Side-chain substitutions in a minibinder against a DUF4783 protein

The starting design was a 63-residue minibinder that laid two helices across the strands of its target, a DUF4783 domain-containing protein from Puia dinghuensis.

Target sequence: MVVLTVSFVLVSLRPPLYTVDEITNAIRVGNATELSRYLDSRVDISLPEKTDTYSKIQAEMIIRDFFATNGVQNFLIKHRSSNGGGTEFCVGVLQTRNGDYRTTLFVKQKGDRQLLQELRFQTQ

Starting binder: SELEELKEELRFYVRLFNILNEENEKNGDVDPKIFKIIKSAGMDTFNKIYDLKQAIKEAEEAQ

The binder's second helix supplied most of the interface, setting Met43 and Phe46 against target Phe89 amid salt bridges from its own Lys39, Asp44 and Asp51. However plausible, all structures and binding effects here were computed, not measured. Each trial altered the template, the best design up to that point.

In trial 1, the binder with arginine in place of Lys39 and glutamate in place of Ala55 was predicted to roughly match the template, which was retained. Arginine preserved the salt bridges to target Asp44 and Glu118, while position 55 still lacked a lasting contact.

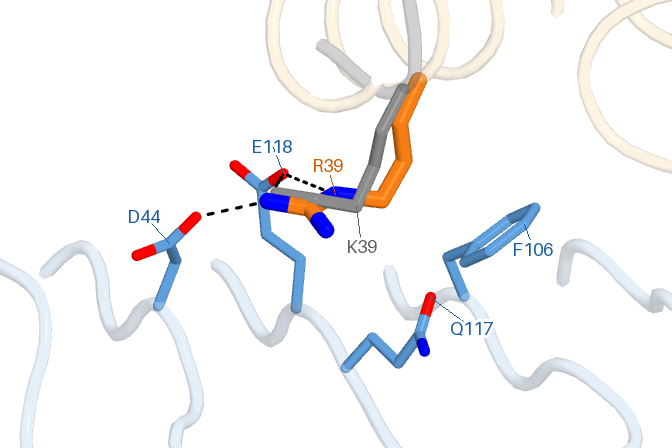
Arginine (new, orange) in place of Lys39 (old, gray), with target Asp44, Phe106, Gln117 and Glu118 (blue). Throughout, dashed lines are the polar contacts of just the one model drawn; the discussion ignores those that don't recur across predictions.

In trial 2, leucine in place of Phe17, aspartate in place of Asn24 and glycine in place of Lys39 greatly destabilized the modelled complex. Aspartate paired with target Lys108, but leucine only grazed target Phe89 and glycine forfeited lysine's salt bridges, losses that probably outweighed the gain.

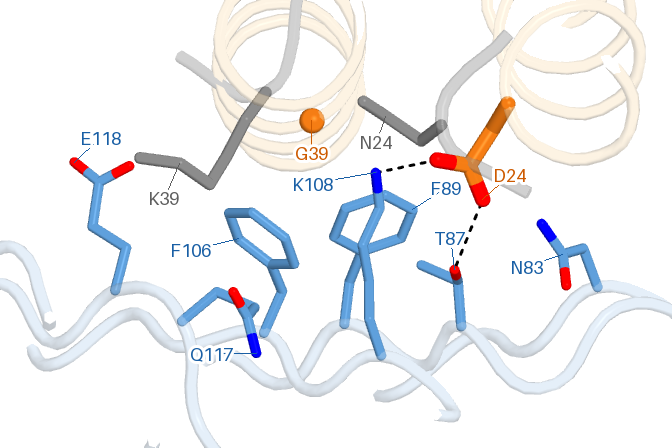
Aspartate in place of Asn24 and glycine in place of Lys39, with target Thr87, Lys108 and Glu118.

Trial 3's variant, with tyrosine in place of Phe35, methionine in place of Phe46 and glutamate in place of Asp51, was predicted to bind far less tightly. Tyrosine and glutamate kept their predecessors' partners, whereas methionine lost target Arg80 and Cys90, suggesting that this patch preferred a broad ring.

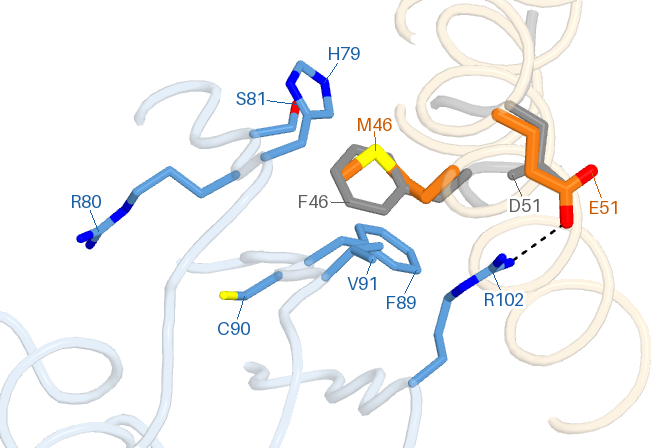
Methionine in place of Phe46 and glutamate in place of Asp51, with target Arg80, Phe89, Cys90 and Arg102.

In trial 4, the binder with methionine in place of Asn24, tyrosine in place of Phe35 and valine in place of Met43 was predicted to outbind the template, and replaced it. Methionine lay against target Phe106, and tyrosine's hydroxyl allowed a hydrogen bond to target Gln117. Valine, though shorter, still reached target Phe89, Thr104, Phe106 and Arg120. No substitution could be credited alone.

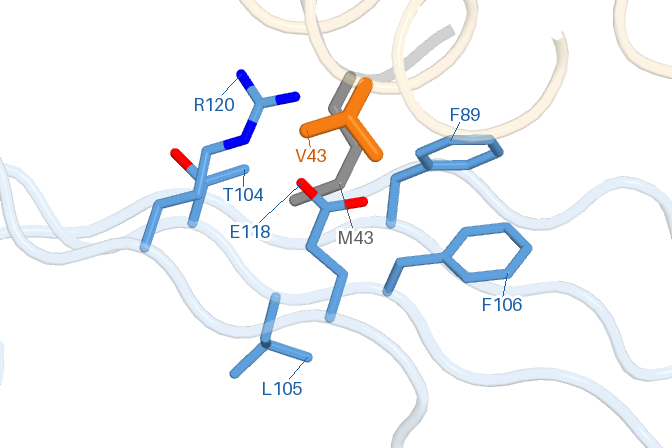
Valine in place of Met43, with target Phe89, Thr104, Phe106 and Arg120.

In trial 5, methionine in place of both Phe17 and Val43, with glutamine in place of Asn47, strongly destabilized the computed complex. The longer glutamine gave up a hydrogen bond to target Arg102, reaching target Arg120 and Gln122 instead. Since the starting binder had accommodated Met43, this shift or the missing ring at 17 seemed the likelier cause.

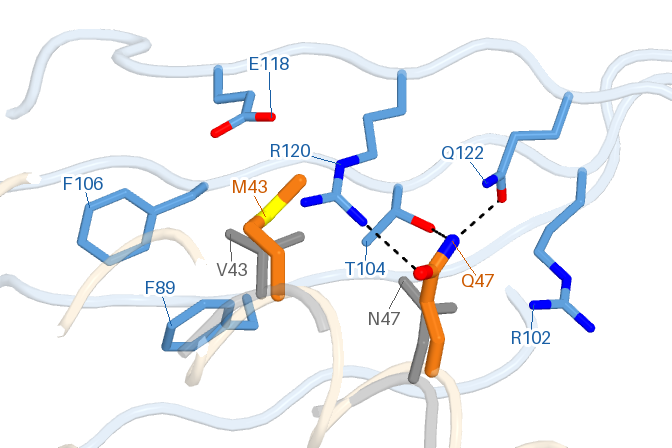
Methionine in place of Val43 and glutamine in place of Asn47, with target Arg102, Thr104, Arg120 and Gln122.

Trial 6's variant, with tyrosine in place of Val43, glutamate in place of Asp44 and arginine in place of Lys53, had far weaker predicted binding. It could not be placed reliably, so crowding by tyrosine between target Phe89 and Phe106 remained a guess.

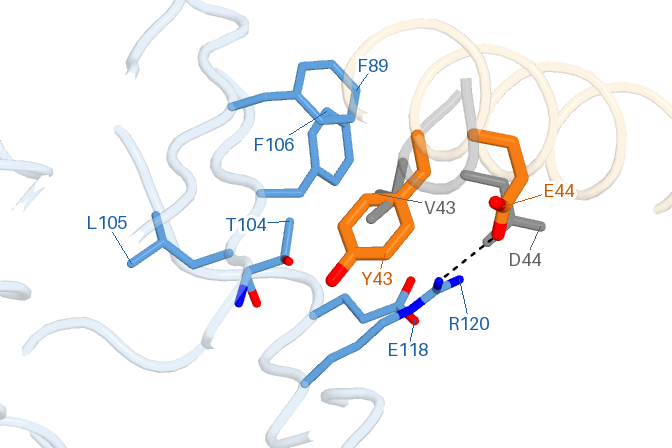
Tyrosine in place of Val43 and glutamate in place of binder Asp44, with target Phe89, Phe106 and Arg120.

In trial 7, the binder with asparagine in place of Tyr35 and lysine in place of Ser40 was predicted to underperform the template. Asparagine let go of target Gln117. Where serine had hydrogen-bonded to target Arg120, lysine brought a positive charge that probably repelled it, and binder Lys39 lost its salt bridges too.

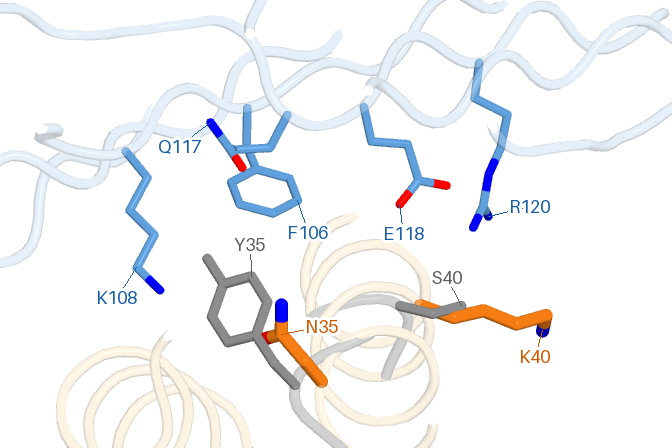
Asparagine in place of Tyr35 and lysine in place of Ser40, with target Gln117 and Arg120.

In trial 8, threonine in place of Asn21 and isoleucine in place of Met24 left predicted stability essentially unchanged, and neither was kept. Threonine still touched target Phe89 and isoleucine target Phe106, suggesting some latitude at these first-helix positions.

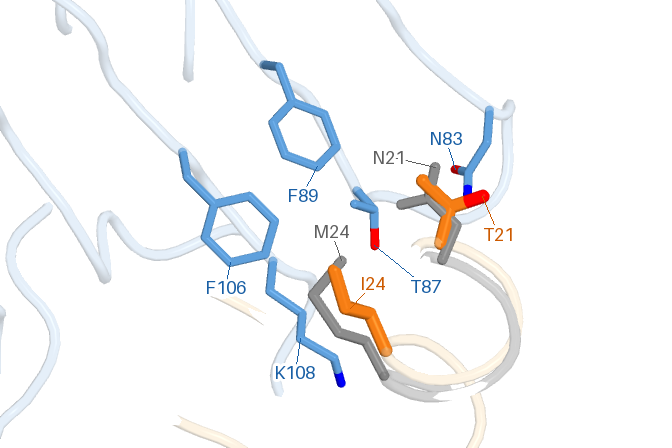
Threonine in place of Asn21 and isoleucine in place of Met24, with target Phe89, Phe106 and Lys108.

Trial 9's variant, with phenylalanine in place of Met24 and serine in place of Phe46, was expected to bind much less tightly. Its placement was uncertain, but small, polar serine could hardly have covered the patch around target Phe89 and Val91 as the ring had.

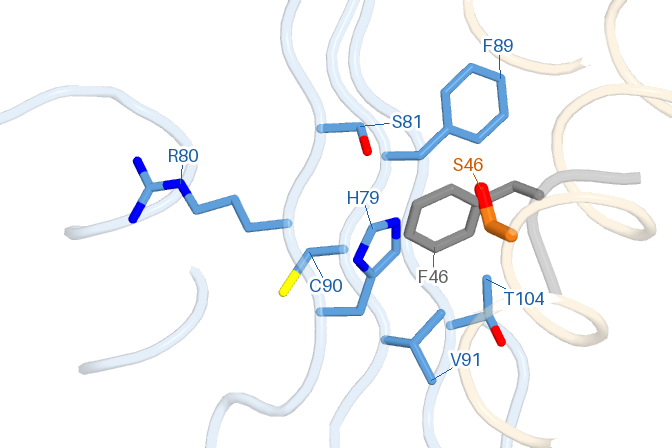
Serine in place of Phe46, with target His79, Phe89 and Val91.

In trial 10, the binder with asparagine in place of Lys36 and threonine in place of Lys39 fell far below the template in predicted binding. No dependable arrangement emerged. The lysines had supplied a hydrogen bond to target Thr53 and salt bridges to target Asp44 and Glu118, which shorter, neutral residues presumably could not replace.

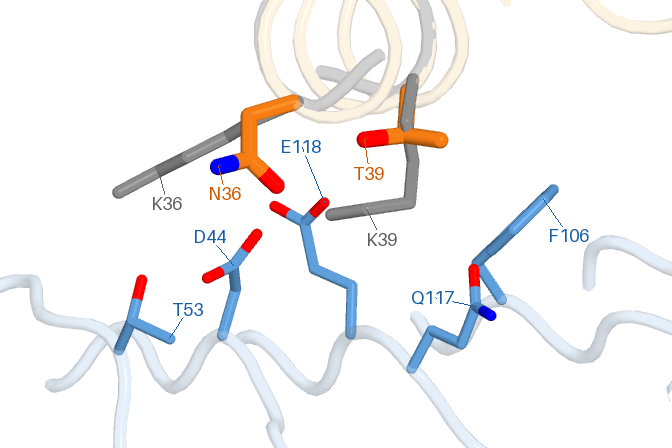
Asparagine in place of Lys36 and threonine in place of Lys39, overlaid on the earlier pose, with target Asp44, Thr53 and Glu118.

In trial 11, histidine in place of Ser40 and phenylalanine in place of Tyr50 left the modelled complex about as stable, so the template stood. Histidine found a hydrogen bond to target Glu118. Phenylalanine kept all of tyrosine's packing partners, implying that the hydroxyl was dispensable.

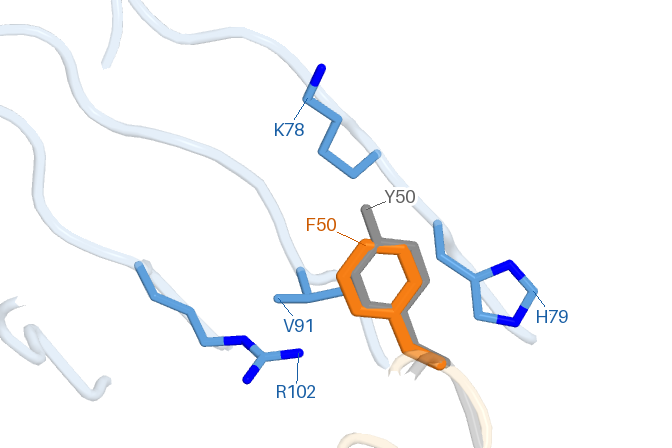
Phenylalanine in place of Tyr50, with target Lys78, His79, Val91 and Arg102.

Trial 12's variant, with phenylalanine in place of Tyr35 and leucine in place of Asp44, was computed to bind far more weakly. The hydrogen bond to target Gln117 and the salt bridge to target Arg120 both vanished. The starting binder had managed with Phe35, so the lost charge may have mattered more.

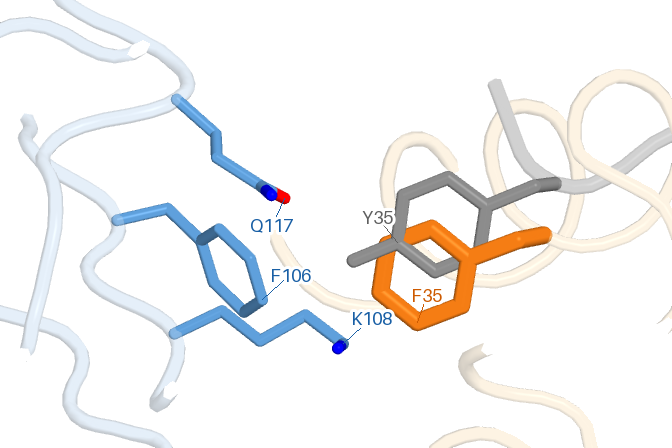
Phenylalanine in place of Tyr35, with target Phe106, Lys108 and Gln117.

In trial 13, the binder with threonine in place of Asn21, lysine in place of Glu25 and histidine in place of Ser40 roughly matched the template in predicted binding and was set aside. Threonine and lysine hydrogen-bonded to Asn83 in a target loop, perhaps offsetting glutamate's lost salt bridge to target Lys108.

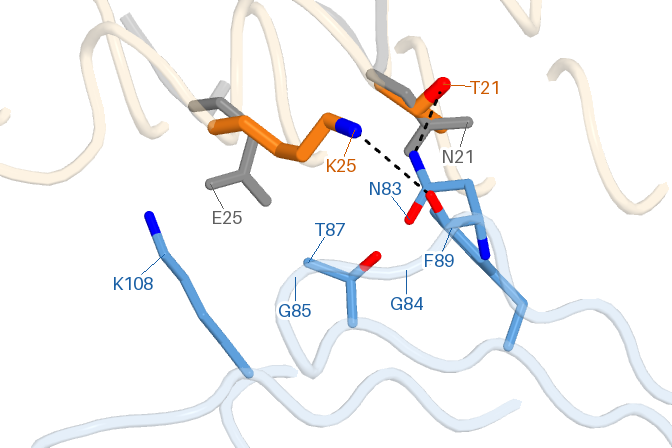
Threonine in place of Asn21 and lysine in place of Glu25, with target Asn83, Phe89 and Lys108.

In trial 14, glutamate in place of Gly28 and arginine in place of Lys39 stabilized the predicted complex, and both entered the template. Glutamate formed a salt bridge with target Lys108 from a previously idle position. Arginine kept lysine's bridges and added a hydrogen bond to target Gln117. The even result of trial 1 hinted that glutamate contributed more, though neither was tested alone.

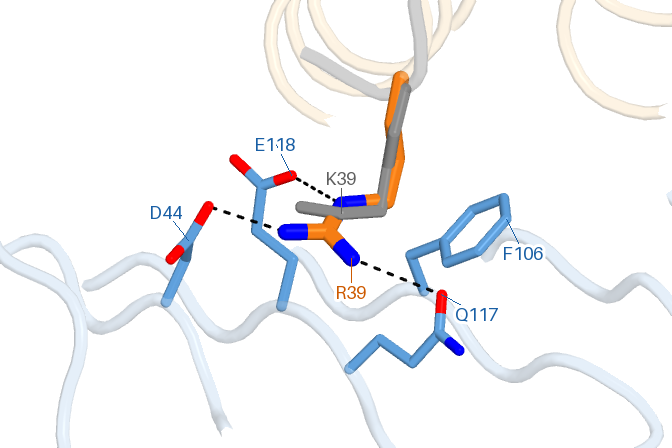
Arginine in place of Lys39, with target Asp44, Phe106, Gln117 and Glu118.

Trial 15's variant, with tyrosine in place of Glu25, phenylalanine in place of Val43 and asparagine in place of Tyr50, was predicted to bind much less tightly. There were no trustworthy contacts to explain this, although a ring at 43 had also accompanied the decline in trial 6.

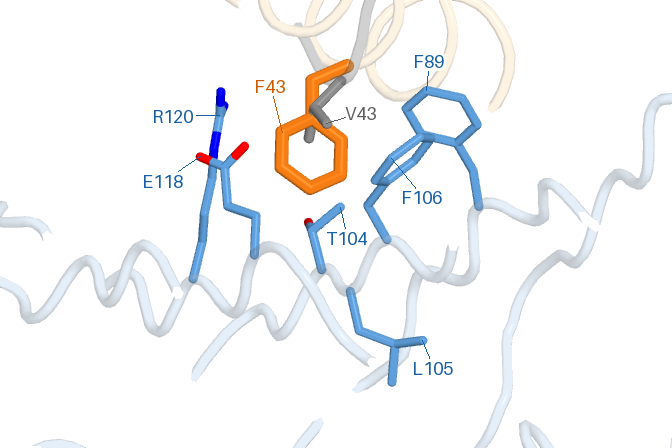
Phenylalanine in place of Val43, with target Phe89, Thr104 and Phe106.

In trial 16, the binder with tryptophan in place of Phe17 and lysine in place of Asn47 was predicted to underperform the template badly. Tryptophan still rested on target Phe89. Lysine, the likelier culprit, lost the hydrogen bonds to target Arg102 and Thr104 and put positive charge beside target Arg120.

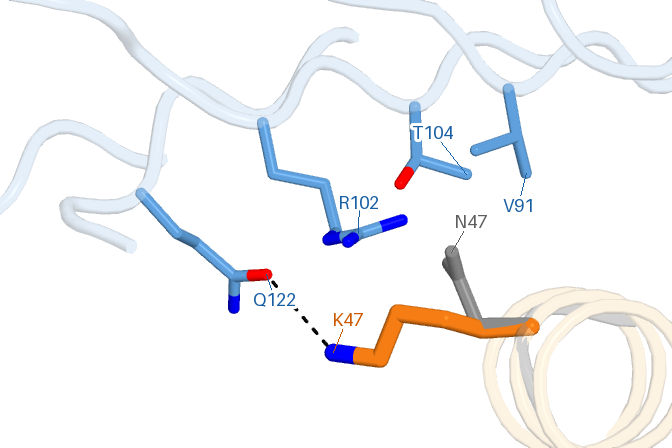
Lysine in place of Asn47, with target Arg102, Thr104 and Gln122.

In trial 17, tryptophan in place of Glu28 and threonine in place of Tyr35 destabilized the modelled complex. Tryptophan spread over target Phe106, Lys108 and Gln117, but this apparently did not repay the loss of glutamate's salt bridge and tyrosine's hydrogen bond.

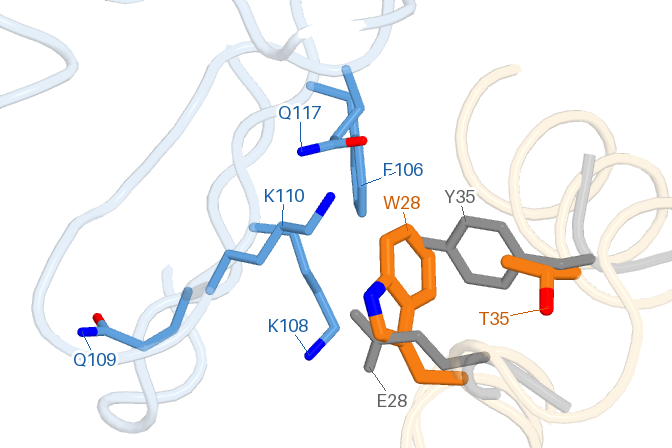
Tryptophan in place of Glu28 and threonine in place of Tyr35, with target Phe106, Lys108 and Gln117.

Trial 18's variant, with tyrosine in place of Phe17, leucine in place of Tyr50 and methionine in place of Asp51, was expected to bind far less tightly. The binder sat differently, with none of the new residues steadily engaging the target. Losing both ring packing and a salt bridge at target Arg102 may have unseated it.

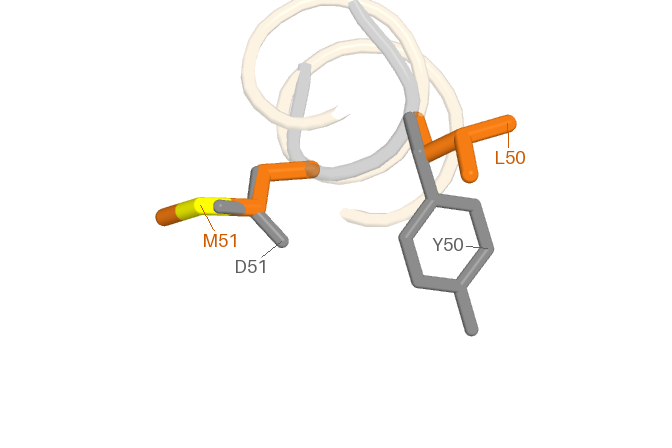
Leucine in place of Tyr50 and methionine in place of Asp51, with the old binder overlaid on the new pose and no target residue near enough to draw.

The best design overall came from trial 14. It carried Met24, Glu28, Tyr35, Arg39 and Val43, had a confidently modelled interface and was predicted to outbind the starting design.

Final binder: SELEELKEELRFYVRLFNILNEEMEKNEDVDPKIYKIIRSAGVDTFNKIYDLKQAIKEAEEAQ

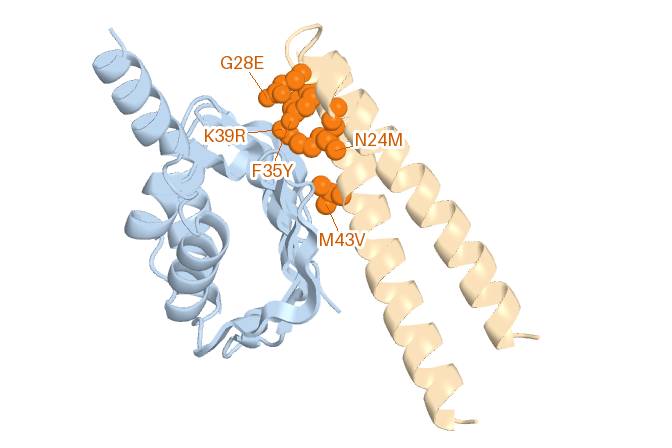
The final complex, with the target pale blue, the binder pale orange and side chains changed from the start as orange spheres.

Taken together, the predictions favored a nonpolar center on the binder's second helix: compact valine at 43 between target Phe89 and Phe106, phenylalanine at 46 over target Phe89 and Val91, and tyrosine or phenylalanine at 50. Phe17 and Met24 added packing from the binder's first helix.

Around that center they favored complementary charges: arginine or lysine at 39 for target Asp44 and Glu118, and acidic residues at 28, 44 and 51 for target Lys108, Arg120 and Arg102, respectively. Hydrogen bonds ran from binder Tyr35 to target Gln117 and from binder Asn47 to target Arg102 and Thr104. Although substitutions always came in groups, the predictions argued against rings at 43, lysine at 40 or 47, neutral residues at 39 or 44, and removing the rings at 35, 46 or 50.